Student: What surface does this minibinder cover on its target, the flagellar basal-body rod protein FlgC?

The target sequence is MSENGVFPMLGISASALEAQAHKMRVIASNIANANTTKDANGEVFRRREVLFVEQLQRQIGGQRSGQPTVNGVRVDRTIEDESSLQRAYRPGHPEADTEGYVTLPNVNPMEEMVDMMIANRSYEANIAAMKSAKSMIAKALEIGK

The starting binder is DMTYSEKLEKQIKKNKKALKKLKEEGDEEKAKAVKRGLNQLKIMKMFADNGYSKELVEKAYEKYKELDPDSPV

Tutor: A largely helical, methionine-rich patch comprising the target's Ile31, Pro109, Met110, Met113, Val114, Met116, Met117 and Ile118, bordered by its polar Asn120, Arg121 and Glu124. The binder covers it with its second and third helices and nearby loops. Every structure and outcome here is computed, and none is measured.

Student: What does the first trial, F47Q/Y64F/P72L, do to predicted affinity?

Tutor: It reduces it sharply, leaving no reliable binding pose. The binder's Phe47 rests on target Ile31 and Met113, Tyr64 lies against Met117, Ile118 and Arg121, and Pro72 has no lasting contact. Polar glutamine plausibly suits that greasy patch poorly, but the edits are not tested separately. We keep the starting design.

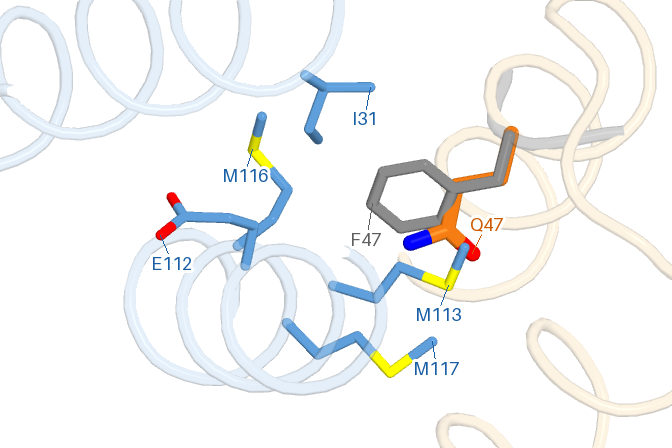
F47Q overlaid on the earlier pose near target Ile31 and Met113, with the old side chain gray, the new one orange and target residues blue. Throughout, dashed lines are the polar contacts of just the one model drawn; the discussion ignores those that don't recur across predictions.

Student: Is the Q40D variant predicted to bind worse than the starting design?

Tutor: No, far better, and it becomes the best design so far. In the second helix, Gln40 hydrogen-bonds to the backbone of target Met117; aspartate loses that bond but still touches the residue. Other contacts shift, with binder Met44 reaching target Met113. A negative charge near the target's Arg121 may help, though the contacts don't explain so large a gain.

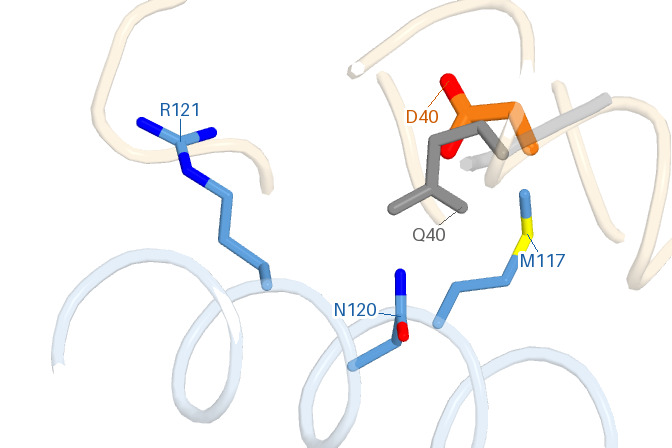
Q40D beside target Met117, Asn120 and Arg121.

Student: After I43K/A60L, how well is the binder expected to bind?

Tutor: Much less well, with no dependable pose, so both edits are dropped. Binder Ile43 sits against target Met116, Met117 and Asn120, and Ala60 against Met110 and Met113. Lysine may bury a charge, and leucine may crowd a space that fits alanine.

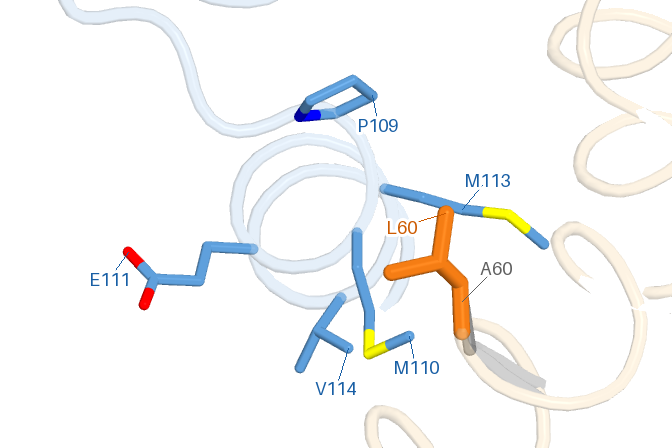
A60L overlaid on the earlier pose near target Met110, Met113 and Val114.

Student: Suppose I say F47I/L56G would impair recognition of the target. True?

Tutor: True, severely in the prediction, and we discard it. Binder Phe47 covers target Ile31, Glu112 and Met113, while Leu56 touches Pro109. Both edits remove nonpolar surface, and glycine can also destabilize the third helix. Either could explain why no convincing pose remains.

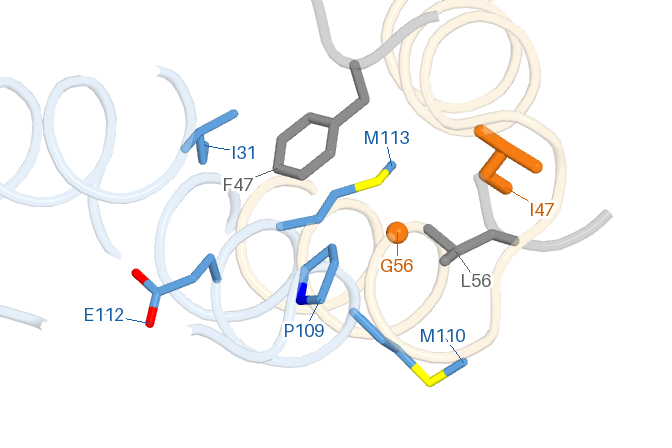
F47I and L56G overlaid on the earlier pose near target Ile31, Pro109 and Met113.

Student: Does L22F/Y64L reduce predicted affinity?

Tutor: No, it leaves it about as is, so neither edit is kept. Binder position 22, in the first helix, has no persistent target contact either way. Leu64 retains tyrosine's contacts with target Met117 and Ile118 and adds Arg121, suggesting that a ring is optional there. Binder Asp40 gains a salt bridge to Arg121, while Leu56 and Ala60 lose some packing.

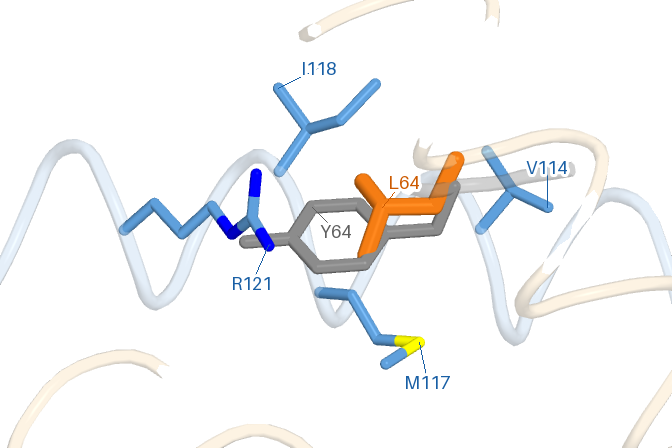
Y64L beside target Met117, Ile118 and Arg121.

Student: True or false: R36L/I43F/F47W strengthens predicted binding.

Tutor: True, it improves, and all three edits enter the best design so far. Leu36 removes a positive charge beside the target's Arg121 and leans on that residue and Glu124. Phe43 keeps Met116 and Asn120 but gives up Met117. Trp47 spans target Ile31, Met113, Met116 and Met117, and binder Tyr52 gains a hydrogen bond to the Ile31 backbone. Less repulsion and a broader ring against flexible methionines could both help, though no single edit can take the credit.

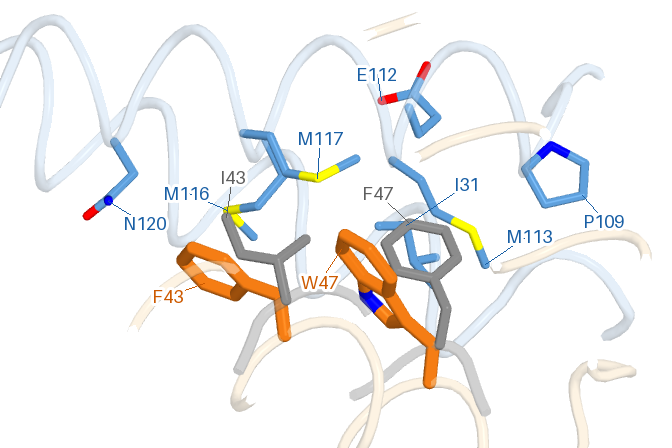
F47W and I43F against target Ile31, Met113, Met116, Met117 and Asn120.

Student: What does Y52F do to predicted affinity?

Tutor: It reduces it, so tyrosine stays. From its loop in the binder, either ring touches target Ile31, Pro109 and Met113, but phenylalanine lacks the hydroxyl that bonds to the Ile31 backbone. With the packing preserved, that lost bond is the likely cause.

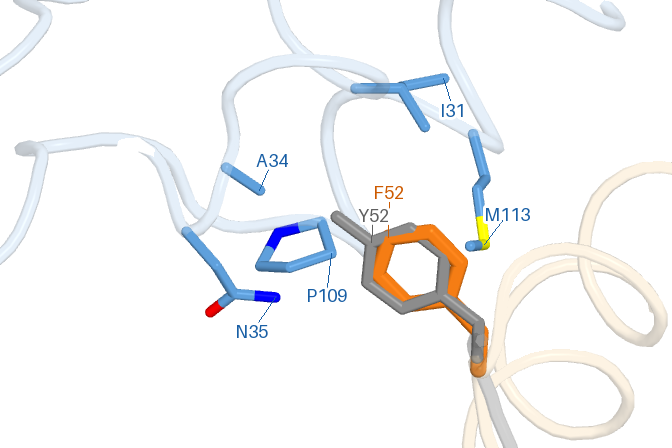
Y52F beside target Ile31, Pro109 and Met113.

Student: Is F43R/L56F/K65L predicted to bind worse than the best design so far?

Tutor: Yes, far worse, without a trustworthy pose, and it is set aside. Binder Phe43 lies on target Met116 and Asn120, Leu56 lies on Pro109 and Met110, and Lys65 has no regular contact. Arginine brings charge to position 43, as lysine does earlier, but a bulkier residue at 56 could also be responsible.

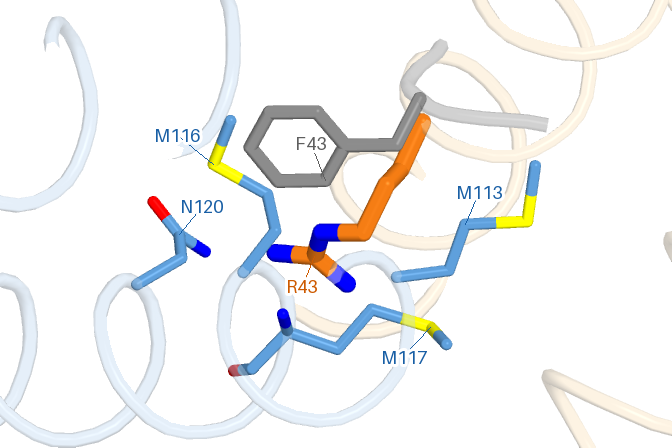
F43R overlaid on the earlier pose near target Met116, Met117 and Asn120.

Student: How well should the binder bind after A60T/K63I?

Tutor: Probably much less well; the model cannot place it confidently, and neither edit survives. Binder Ala60 meets target Met113, and Lys63 rests on Val114. Both replacements branch close to the backbone, which can crowd a tight interface and suits a helix less well. Which matters more is unresolved.

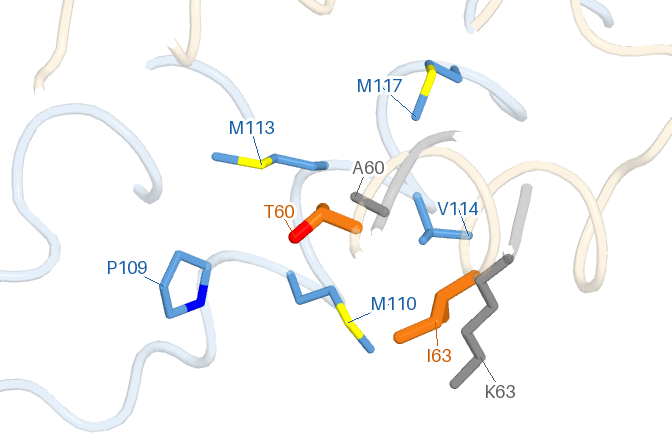
A60T and K63I overlaid on the earlier pose near target Met113 and Val114.

Student: Would it be true to say that Y61V impairs recognition?

Tutor: No, predicted recognition stays steady, and we retain Tyr61. Valine still reaches target Met117 from the third helix, and binder Tyr64 picks up Arg121. A smaller nonpolar group apparently suffices at 61.

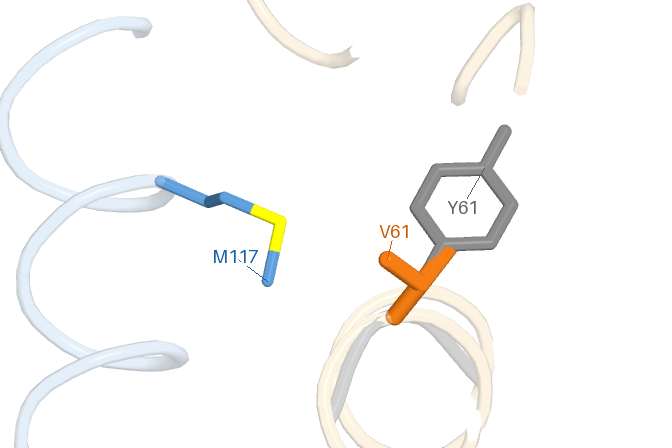
Y61V beside target Met117.

Student: Does K35N lower the computed affinity?

Tutor: No, it is about the same, and the edit is not adopted. Binder Lys35 forms a salt bridge with target Glu124, which asparagine only grazes. The bridge seems to contribute little, perhaps because water competes for both charges.

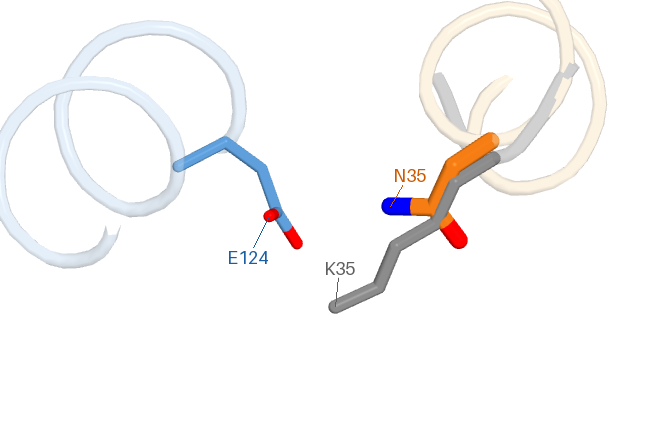
K35N beside target Glu124.

Student: True or false: F43M strengthens binding.

Tutor: False; predicted binding is essentially unchanged, so Phe43 remains. Methionine keeps the contacts with target Met116 and Asn120, and both it and binder Met44 reach Met117. A flexible nonpolar chain seems to serve as well as a ring.

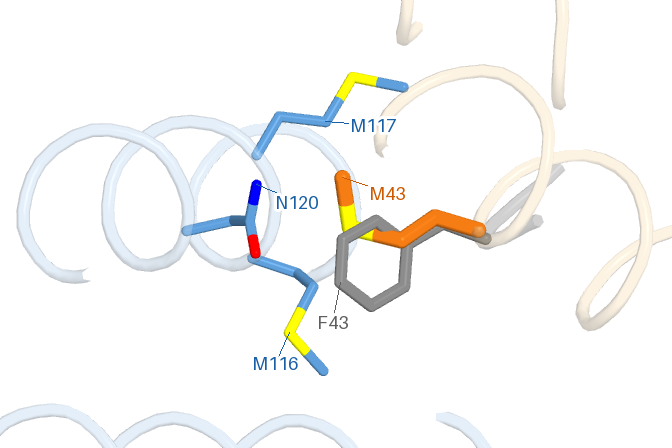
F43M against target Met116, Met117 and Asn120.

Student: What happens to predicted affinity with Y52F/V57T?

Tutor: It falls steeply, no credible pose emerges, and the pair is rejected. Binder Tyr52 loses its hydroxyl again, while Val57, which touches target Met113, becomes more polar. Y52F alone costs less, so threonine probably adds damage by putting a hydroxyl against a greasy surface.

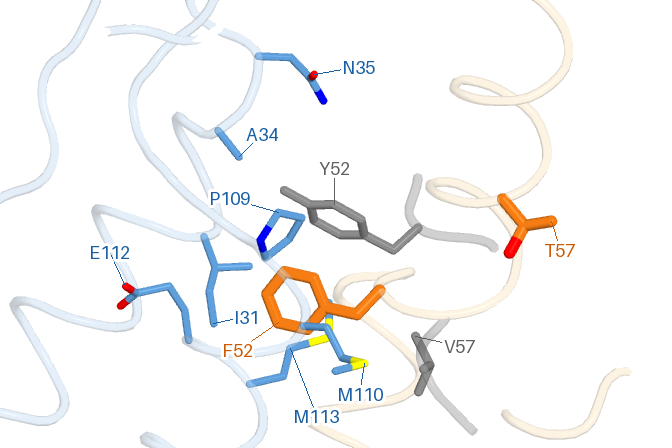
Y52F and V57T overlaid on the earlier pose near target Ile31, Pro109 and Met113.

Student: Is F43Y expected to bind worse than the best design so far?

Tutor: No, they're comparable, and we stay with phenylalanine. Tyrosine lies on the same target residues, Met116 and Asn120, while binder Met44 picks up Met117. The added hydroxyl appears tolerated but finds no hydrogen bond with the target.

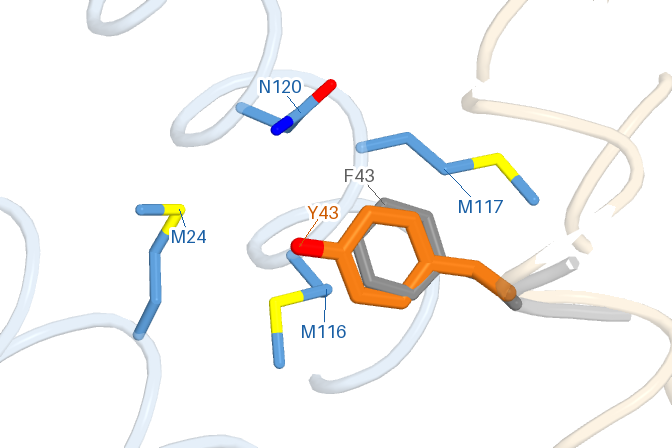
F43Y against target Met116 and Asn120.

Student: After K32F/N50M, how well does it bind?

Tutor: Probably better than before, and both edits join the best design so far. Binder Lys32 has no stable contact, whereas Phe32 settles on target Glu124 and Ala128, extending the interface. Binder position 50 goes from brushing target Ala32 to brushing target Ile31. The ring's new packing is the likelier explanation, but it is not isolated.

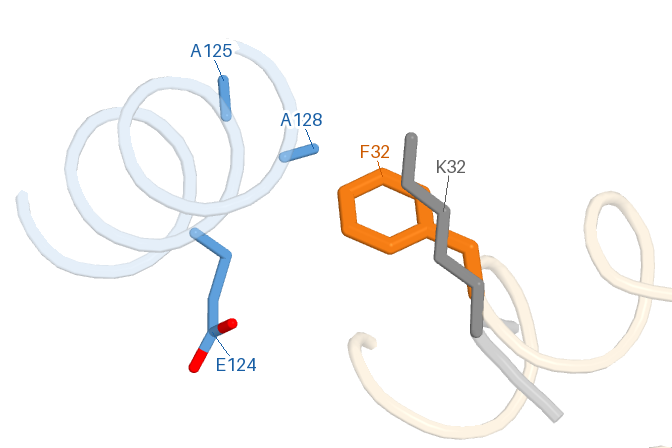
K32F beside target Glu124, Ala125 and Ala128.

Student: I propose that N15F/K59Q would impair recognition. True?

Tutor: Not true; it holds steady in the prediction, and neither edit is carried forward. Binder position 15 makes no consistent target contact, and position 59 only skims target Met110 with either side chain. Both seem peripheral, and the packing gained by binder Leu36 and Asn39 brings no evident benefit.

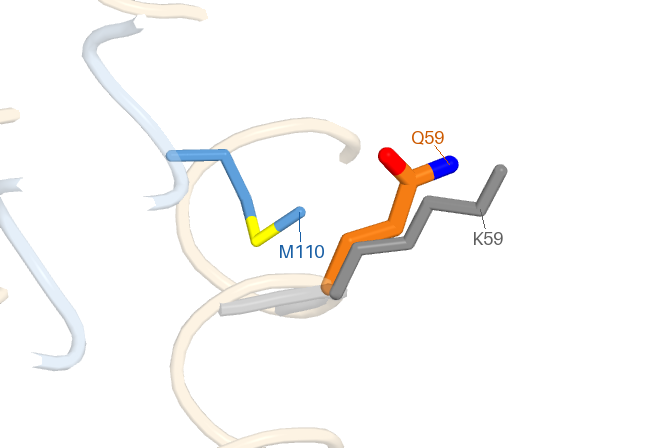
K59Q near target Met110.

Student: Does F32Y/L36Y/K63D reduce predicted affinity?

Tutor: Yes, greatly, with no reliable pose left, so we leave it behind. Binder Phe32 and Leu36 both lie against target Glu124, where larger tyrosines may not fit. At 63, short, charged aspartate replaces the long lysine chain resting on target Val114. Any of these changes could contribute.

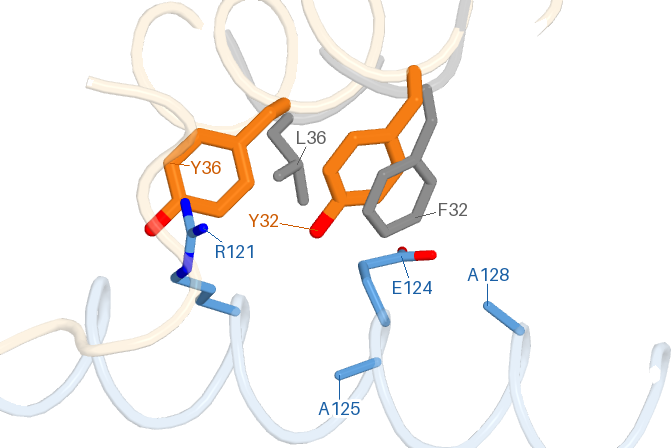
F32Y and L36Y overlaid on the earlier pose near target Arg121, Glu124 and Ala128.

Student: True or false: Y52M strengthens binding.

Tutor: False; predicted binding weakens, and Tyr52 is retained. Methionine keeps target Met113 but loses Pro109 and Ile31, including the backbone hydrogen bond. Binder Met50 moves onto Ile31, evidently without making up the loss. Like phenylalanine, methionine lacks the hydroxyl, which strengthens the case for that bond.

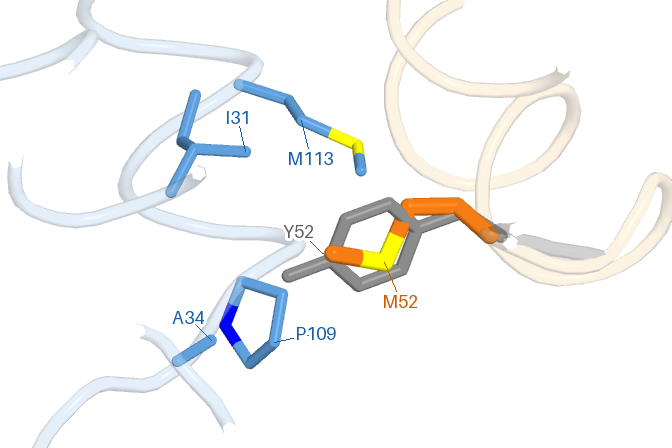
Y52M beside target Ile31, Pro109 and Met113.

Student: What does W47H/K59A/A60L do to predicted affinity?

Tutor: It reduces it sharply, and the edits are discarded. The binder adopts a different pose. Where Trp47 covers target Ile31 and the methionines, His47 instead hydrogen-bonds to Asn126. Leu60 lands on target Ala125 and Asn126, away from Met110 and Met113, and Ala59 skims target Gly5 and Met9. A smaller, polar ring at 47 or crowding at 60 may disfavor the original fit.

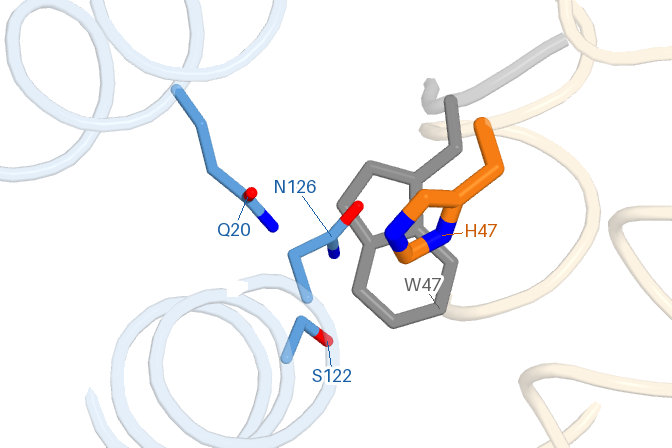
W47H with the old binder overlaid on the new pose, near target Gln20, Ser122 and Asn126.

Student: Which design is best overall?

Tutor: The one carrying K32F/R36L/Q40D/I43F/F47W/N50M. It is predicted to bind far better than the start, with a confidently modelled interface.

Its sequence is DMTYSEKLEKQIKKNKKALKKLKEEGDEEKAFAVKLGLNDLKFMKMWADMGYSKELVEKAYEKYKELDPDSPV

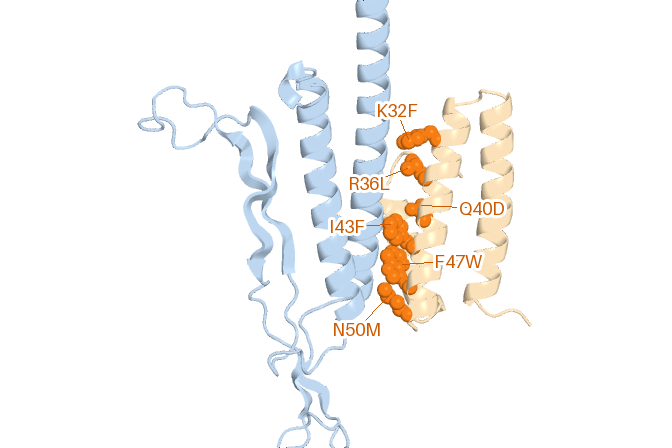
The final complex, with the target pale blue, the binder pale orange and side chains that differ from the start as orange spheres.

Student: So what does this target want from a binder?

Tutor: The predictions favor broad nonpolar cover over its Ile31 and methionines. On the binder, that means a large aromatic such as Trp47, an uncharged, bulky residue at 43 (phenylalanine, methionine or tyrosine), and Tyr52 with its hydroxyl bonded to the target backbone. Leu56, Val57 and small Ala60 complete the cover, while positions 61 and 64 appear to accept smaller nonpolar groups.

Around the target's Arg121, they favor acidic binder residues: Asp40 gives a large gain, and Asp68 and Asp70 form salt bridges in the final model. Toward target Glu124 and Ala128, they favor Leu36 and Phe32, with Asn39 hydrogen-bonding to Glu124; Lys35's salt bridge seems dispensable.

The clearest thing to avoid is replacing Tyr52 with a residue lacking its hydroxyl. The predictions also disfavor positive charge at 43, smaller or polar residues at 47, a polar residue at 57, extra bulk at 60, and the replacements tried at 56 and 63, though those warnings all rest on combined edits.